# Redesigning a minibinder against an N-acetyltransferase domain-containing protein

The target is an N-acetyltransferase domain-containing protein from a viral metagenome; the binder is a 64-residue minibinder.

Target sequence: MNIGTPSTYTQSKLIGTNSPTELKEGSYWMNIKENNEIVASLYVNPYNNTAYIIRDVFVSEKYRNKGYGSQLISGILEHLKLKNRSIYLYVDPKNIGAMKLYKKFNFKLIKSEGIWGDKYKFIP

Starting binder sequence: MKIFAYALYDEKKKKWVVESAEYEKDGDKPTITYHFFGSSSDEKIAKKMAKELLEDILEDEEFQ

A model of the two together, with the target as the first chain:
């Protein structure tokens, strides 16, 4: 598992594009690799002056229900709590597995029915 | 720092991209940092995504 070593998203400076363009402190991918293949990942970026947001949580279909989601979330929460900032995420309420995962790690629903899905805040 | 969010049409991808941008002055030079959040092929949906994103960002910022 490759937790805490962000994937580098090396690009020329974005000019009107939709991709992460700069590596800034606190913006990175966290990946889990098996046999040099990325099997689970998430992205995190600063959300505002006081918070991070976790995004794009993904576990490859082949590797689901094997604990990789828990490893991702546990790893990023350990890393981010050293930054002493609030942590948010959005989840589609129809994604029951993801909701169970986040609730296991003490994310609490703080806003529902938004266009981004349901919004959760990590409660340390 | 100033922060804003918007929907911007990407001609190459044929989609409306939702981003936030933060402006800050680092010493004597300004910087703008962009964060991609999502996209939609529907302009109205993308603009609503941007509006709600900015509202959420500002609501969650703690006062000093």

Nothing here is measured: the structures are computed, and the effect of each swap is inferred from how favorably a structure prediction model judges the interface.

## Round 1: L53V

If the binder takes on L53V, its engagement with the target will likely be impaired. L53 sits on the binder's helix, where its side chain packs against the target's W116. With valine there, the model settles on no reliable placement for the binder, so no new contacts can be read. Valine is smaller than leucine, and it may simply cover less of that large aromatic ring. The parent sequence keeps L53.

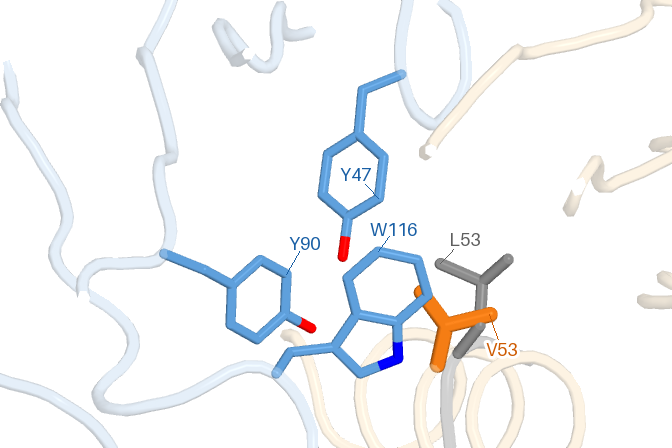
Close-up of L53V, with the old side chain in gray, the new one in orange and the target's Y47, Y90 and W116 in blue. Dashes in these pictures mark polar contacts in a single prediction; the description keeps to bonds found in a majority of the models.

## Round 2: L53M

Once L53M is made, the predicted interaction with the target is about the same as in the parent sequence. M53 still packs on the target's W116 and now also reaches Y47 and Y90. Elsewhere, the binder's E22 gains a hydrogen bond to N49 and H35 gains one to the backbone of P46, while E62 loses its backbone hydrogen bond to T50. Methionine is flexible and nonpolar, which probably lets it stand in for leucine here. With no clear gain, L53 stays.

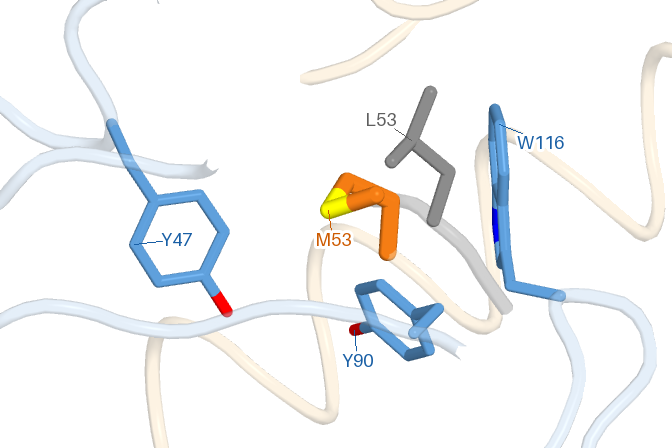
Close-up of L53M, with the target's Y47, Y90 and W116.

## Round 3: E22Q + F36N + M49K + E52W

In our computational screen, E22Q + F36N + M49K + E52W is predicted to weaken binding severely. In the parent sequence, E22 has no steady contact. F36, on a strand, packs on the target's N18 and S19 and makes a backbone hydrogen bond to R55. On the helix, M49 packs on I115 and W116, with a backbone hydrogen bond to W116, while the E52 side chain hydrogen-bonds to the backbone of I115 and packs on that residue. The combined variant has no dependable predicted pose. Replacing nonpolar F36 and M49 with polar or charged residues may contribute, but the four swaps cannot be separated. None is kept.

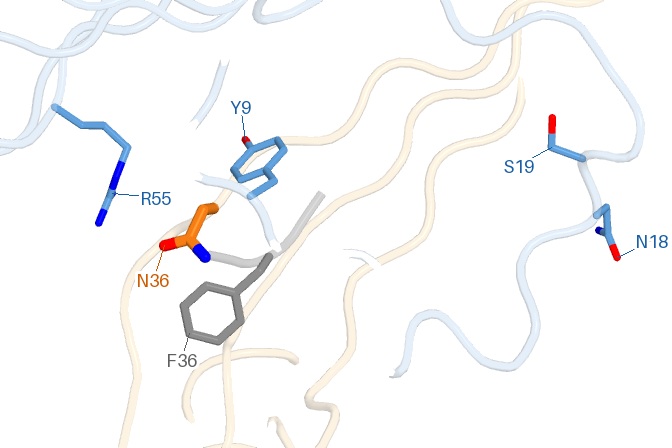
Close-up of F36N, with the target's Y9, N18, S19 and R55.

## Round 4: E19N

E19N may render the binder more potent at binding the target than the parent sequence, according to the prediction. Residue 19 lies on a strand and has no steady target contact either before or after the swap. The binder's pose shifts, but the contacts do not explain the improvement. E19N is carried forward, so the parent sequence now has N19.

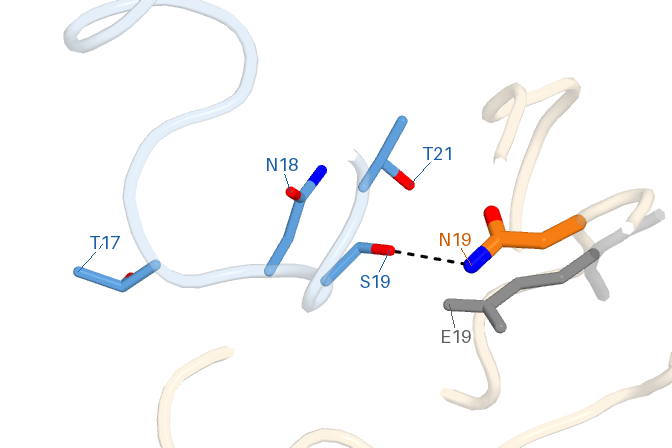
Close-up of E19N, with the target's T17, N18, S19 and T21.

## Round 5: D60I

If the binder takes on D60I, its engagement with the target will likely be impaired. D60 is near the end of the helix. It hydrogen-bonds to the target's Y47, packs on Y47 and Y88, and forms a salt bridge with K119. I60 keeps only faint contact with N48 and T50. The pose shifts, and the binder's E62 loses its salt bridge with K121. Isoleucine carries no charge to pair with a lysine, a likely reason for the loss. D60 stays.

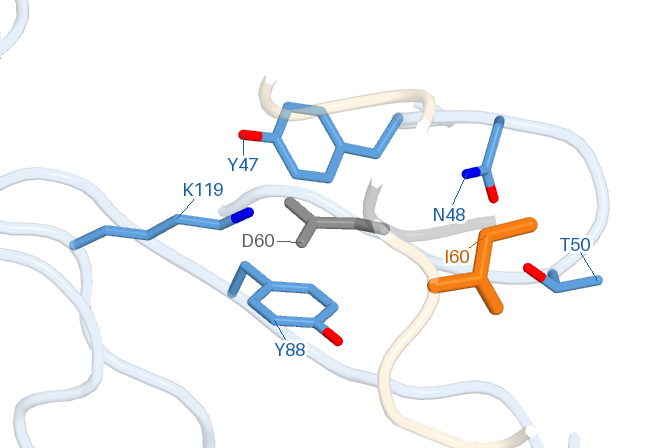
Close-up of D60I, with the target's Y47, N48, T50, Y88 and K119.

## Round 6: L53W

Once L53W is made, the interaction with the target is predicted to be severely undermined. This is the helix position whose leucine packs on the target's W116. The model finds no trustworthy placement for the tryptophan variant, so its contacts cannot be compared. Tryptophan is much bulkier than leucine or the tolerated methionine, and may be too large for the space. L53 stays again.

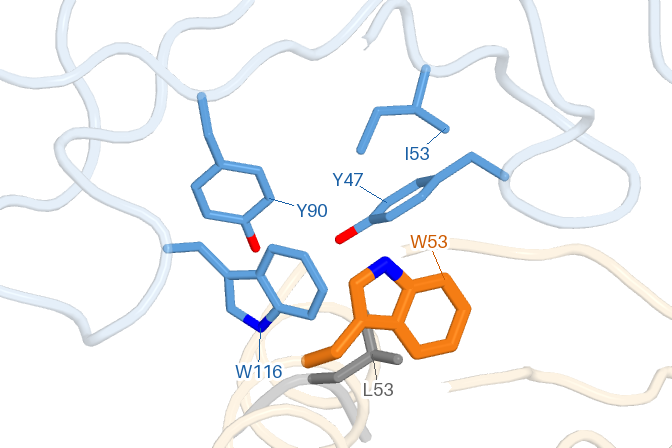
Close-up of L53W, with the target's Y47, I53, Y90 and W116.

## Round 7: E22F

In our computational screen, E22F is predicted to strengthen binding greatly. E22, on a strand, makes only marginal contact with the target's Y47. F22 instead packs on P46 and N48. As the pose shifts, the binder's I3 also comes to pack on N48, and packing on R55 passes from F36 to F37. A large nonpolar ring probably uses this surface better than a charged glutamate does. E22F joins E19N in the parent sequence.

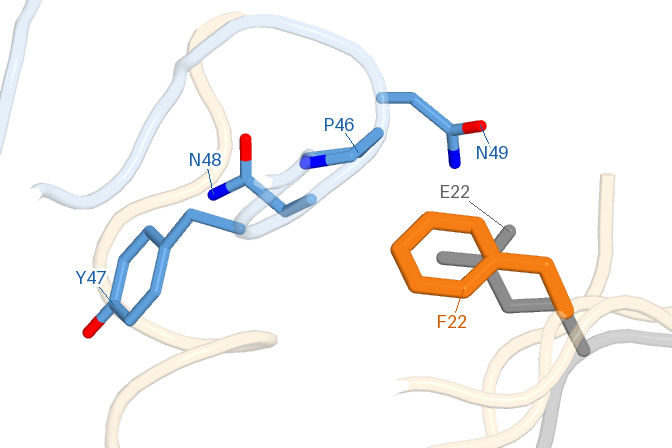
Close-up of E22F, with the target's P46, Y47, N48 and N49.

## Round 8: V18I + F22E + M49K + D56E

V18I + F22E + M49K + D56E may render the binder far less potent at binding the target than the parent sequence, as predicted. V18 packs on the target's W116, F22 on P46 and N48, and M49 on I115 and W116. D56 is the polar member of the group: it hydrogen-bonds to Y90, forms salt bridges with K111 and K119, and makes a backbone hydrogen bond to Y47. No reliable pose emerges for the variant. F22E undoes the swap from round 7, so it plausibly accounts for part of the loss; the other three cannot be judged separately. The parent sequence is unchanged.

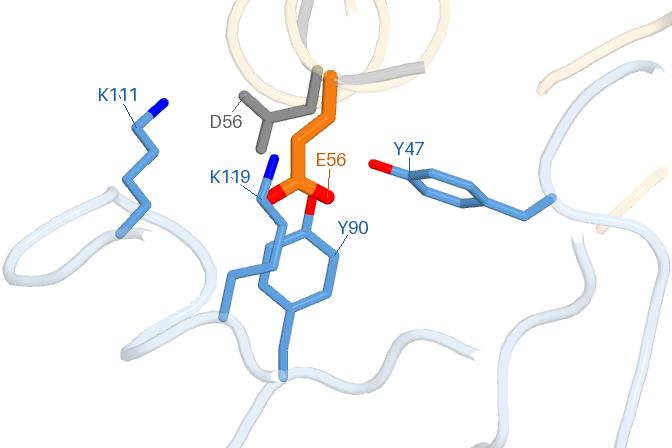
Close-up of D56E, with the variant laid onto the earlier design's pose and the target's Y47, Y90, K111 and K119 drawn.

## Round 9: D60H

If the binder takes on D60H, its engagement with the target will likely be severely impaired. H60 still packs on the target's Y88 and hydrogen-bonds to K119, but the contacts with Y47 and the salt bridge with K119 are gone. The pose shifts too: the binder's D56 loses its own salt bridge with K119 and its backbone hydrogen bond to Y47, and E62 loses its backbone hydrogen bond to T50. Histidine lacks aspartate's negative charge, which probably matters beside a lysine. D60 remains.

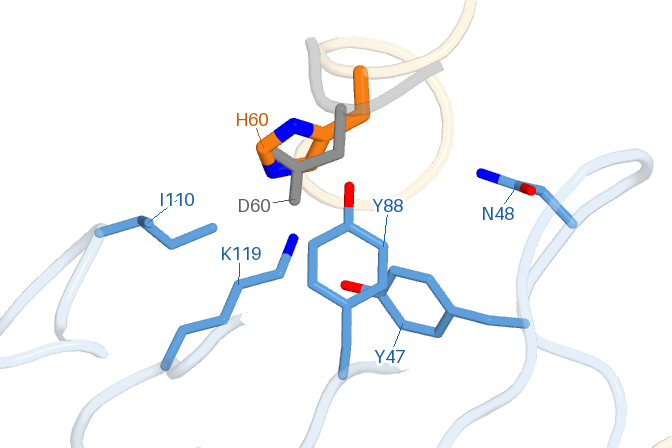
Close-up of D60H, with the target's Y47, N48, Y88, I110 and K119.

## Round 10: M49W

Once M49W is made, the interaction with the target is predicted to be severely undermined. Yet W49 keeps the contacts of M49: packing on the target's I115 and W116, and a backbone hydrogen bond to W116. Elsewhere, the binder's D60 gains a backbone hydrogen bond to Y88, and D56 stops packing on K119. These small changes do not explain so large a drop. M49 stays.

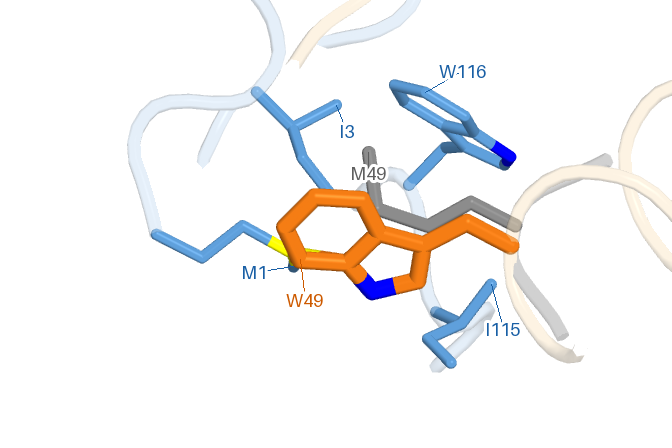
Close-up of M49W, with the target's M1, I3, I115 and W116.

## Round 11: D60S

In our computational screen, D60S is predicted to weaken binding severely. S60 packs on the target's Y88 but loses the contacts with Y47 and the salt bridge with K119. The pose shifts. The binder's D56 trades its salt bridge with K119 for a backbone hydrogen bond to the same residue, gains packing on Y90 and loses its backbone hydrogen bond to Y47. E59 gains a salt bridge with K111, while I57 loses its backbone hydrogen bond to N48. Serine is polar but uncharged, so polarity alone is probably not enough here. D60 is retained.

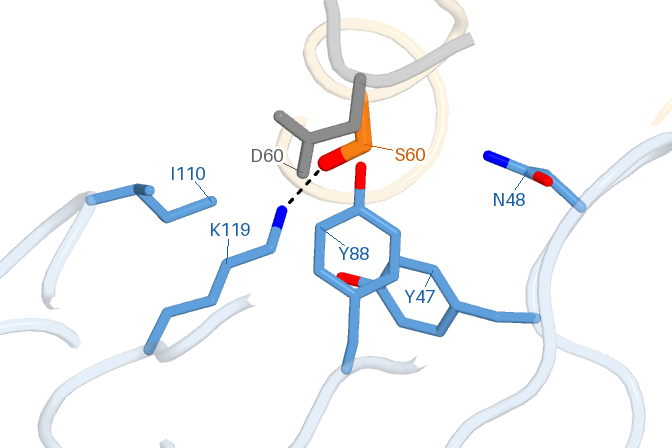
Close-up of D60S, with the target's Y47, N48, Y88, I110 and K119.

## Round 12: F4E + T33S + Y34E + H35Y

F4E + T33S + Y34E + H35Y may render the binder more potent at binding the target than the parent sequence, the model predicts. Residue 4 has no steady contact before or after. S33 loses the packing T33 had on the target's E25, while E34 gains a backbone hydrogen bond to K24. H35 hydrogen-bonds to S27 and packs on N45 and P46; Y35 packs on K24, S27, N45 and P46, and its side chain hydrogen-bonds to the backbone of E25. The binder's F36 gains a backbone hydrogen bond to N45, and F37 stops packing on R55. Tyrosine's larger aromatic side chain may help, but the swaps were not tested apart. All four enter the parent sequence.

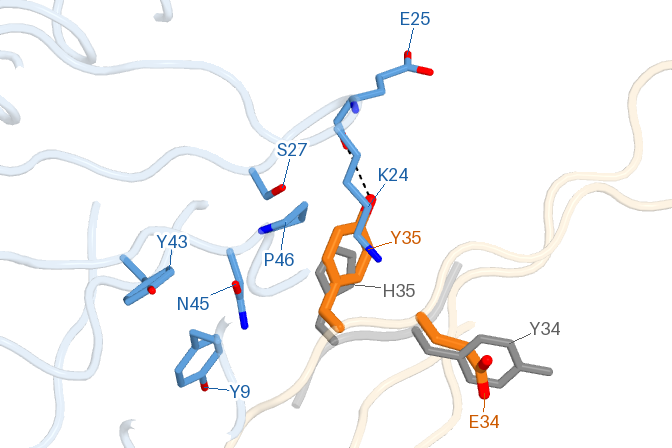
Close-up of H35Y and Y34E, with the target's K24, E25, S27, N45 and P46 among the residues drawn.

## Round 13: K25F

If the binder takes on K25F, its engagement with the target will likely be preserved, at about the parent's level. Residue 25 lies in a loop and has no steady target contact with either side chain. The pose shifts, but a residue so far from the interface would be expected to matter little. K25 stays.

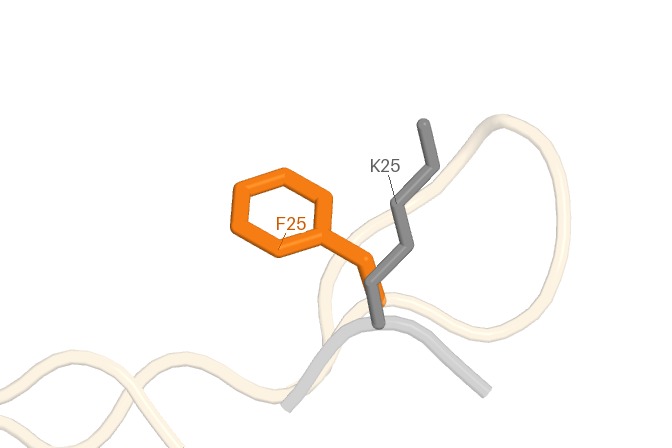
Close-up of K25F, with the old binder laid onto the new pose and no target residue close enough to be drawn.

## Round 14: F37I

Once F37I is made, the interaction with the target is predicted to be severely undermined. F37, on a strand, packs on the target's I53 and W116; I37 keeps only W116. With the shifted pose, the binder's M1 loses its backbone hydrogen bond to N49, I3 its packing on N48 and F22 its packing on P46. E59 gains a salt bridge with K111. Isoleucine is smaller and not aromatic, so it probably fills this spot less well. F37 stays.

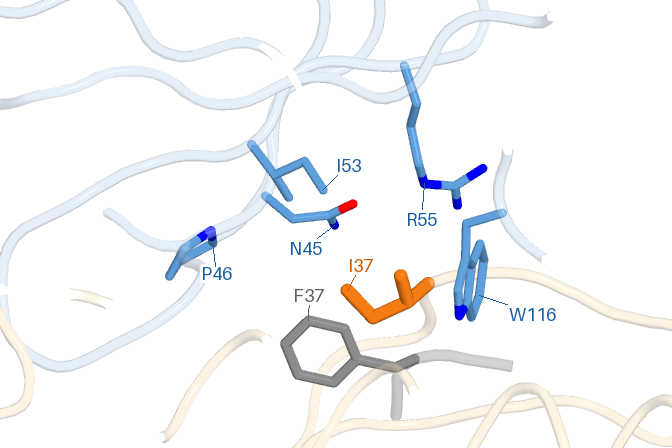
Close-up of F37I, with the target's N45, P46, I53, R55 and W116.

## Round 15: E52D + I57L + D60E + E62L

In our computational screen, E52D + I57L + D60E + E62L is predicted to weaken binding severely. D52 still packs on the target's I115 but loses the hydrogen bond to its backbone. L57 keeps Y47 but no longer packs on N48. E60 loses every steady contact D60 had. L62 loses E62's contacts with T50, its hydrogen bond to S86 and its salt bridge with K121. Glutamate has aspartate's charge but a longer side chain, so size may matter at residue 60 as well, though the four effects are entangled. The parent sequence stands.

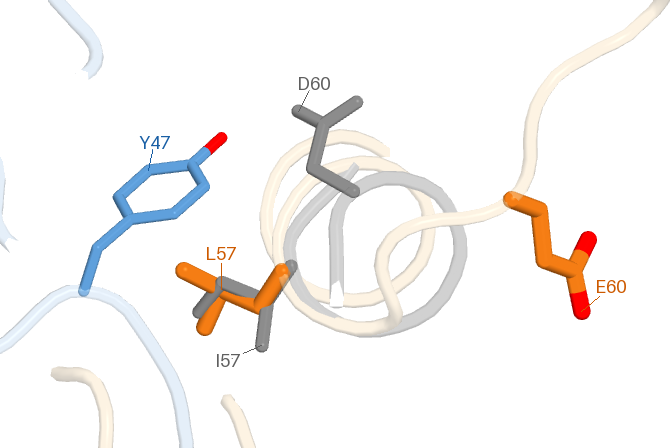
Close-up of D60E and I57L, with the old binder laid onto the new pose and the target's Y47 drawn.

## Round 16: K48L

K48L may render the binder far less potent at binding the target than the parent sequence, by the model's estimate. K48, on the helix, packs on the target's I115, and L48 only grazes it. Leucine is shorter than lysine, which may explain the weaker contact. The pose also shifts: the binder's D56 loses its salt bridge with K119 and its backbone hydrogen bond to Y47, while F37 gains packing on Y47 and E52 on G114. K48 stays.

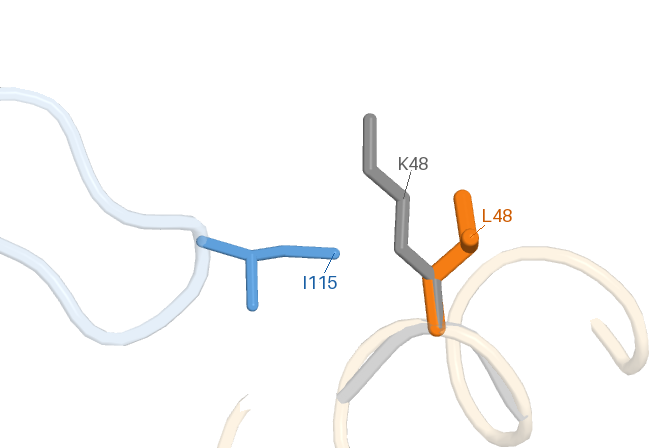
Close-up of K48L, with the old binder laid onto the new pose and the target's I115 drawn.

## Round 17: K13L

If the binder takes on K13L, its engagement with the target will likely be impaired. K13 is a loop residue with no steady target contact, and L13 only brushes the target's N18. The contacts offer no clear reason for the loss. K13 stays.

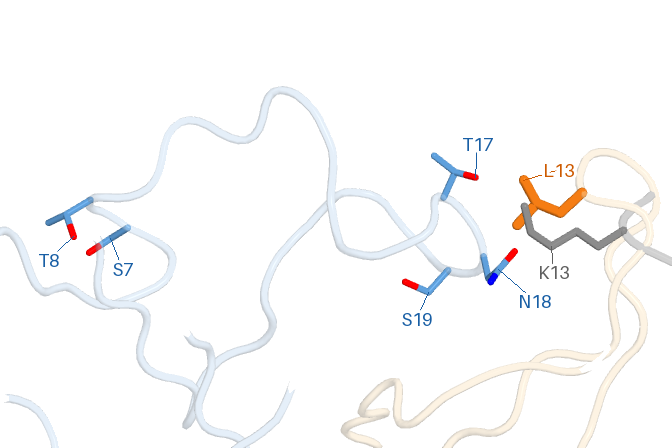
Close-up of K13L, with the target's S7, T8, T17, N18 and S19.

## Round 18: I3F + K15A + F36Y + D60R

Once I3F + K15A + F36Y + D60R is made, the interaction with the target is predicted to be severely undermined. F3 packs on the target's N48 and adds N49, and residue 15 has no steady contact throughout. Y36 keeps its backbone hydrogen bond to R55 but loses the one to N45 and its packing on R55. R60 loses all of D60's contacts. Arginine's positive charge is a poor match for nearby K119, so D60R is a plausible contributor, though not an isolated one. The parent sequence is unchanged.

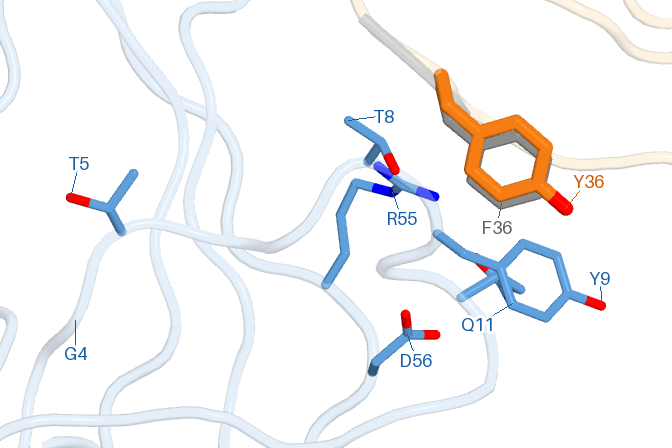
Close-up of F36Y, with the target's R55, D56 and Y9 among the residues drawn.

## Round 19: K13L + S40H + K44E + K48E

In our computational screen, K13L + S40H + K44E + K48E is predicted to weaken binding severely. Residues 13, 40 and 44 have no steady target contact before or after. E48 barely meets the target's I115, on which K48 packs, and the binder's I57 loses its packing on N48 and its backbone hydrogen bond there. K13L was already predicted to be harmful alone, and glutamate, like leucine, is shorter than lysine at residue 48. How the loss divides among the swaps remains unknown. None is adopted.

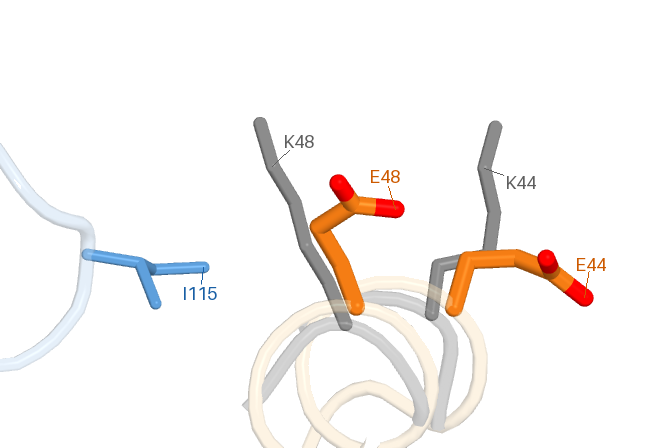
Close-up of K48E and K44E, with the target's I115.

## The final design

The best design is the parent sequence from round 12, carrying F4E, E19N, E22F, T33S, Y34E and H35Y. It is predicted to bind far better than the starting design.

Final binder sequence: MKIEAYALYDEKKKKWVVNSAFYEKDGDKPTISEYFFGSSSDEKIAKKMAKELLEDILEDEEFQ

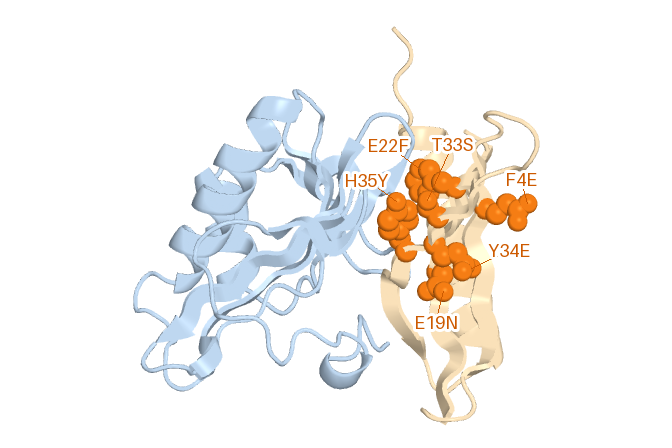
The whole final complex, with the target in pale blue, the binder in pale orange and the side chains that differ from the start as orange spheres.

## What this target wants from a binder

The predictions favor nonpolar packing joined to well-placed negative charge. Around the target's W116, they favor a mid-sized, flexible nonpolar residue at 53: leucine or methionine, rather than smaller valine or bulky tryptophan. F37 is best left aromatic. M49 should not become tryptophan, although the contacts do not say why.

At the target's P46 and N48, phenylalanine at residue 22 is strongly preferred to glutamate. Tyrosine at 35 suits the neighboring surface, but its benefit was seen only alongside three other swaps.

Near the target's K119, aspartate at 60 is the clearest requirement: isoleucine, histidine and serine are each predicted to be worse alone, and glutamate and arginine appear only in losing combinations. D56 and E62 also pair with target lysines, so keeping their charge is sensible, though neither was tested alone. K48, beside I115, is better left as lysine.

Finally, distance from the target is no guarantee of neutrality. K25F changes little, but E19N helps and K13L hurts, without contacts that explain either.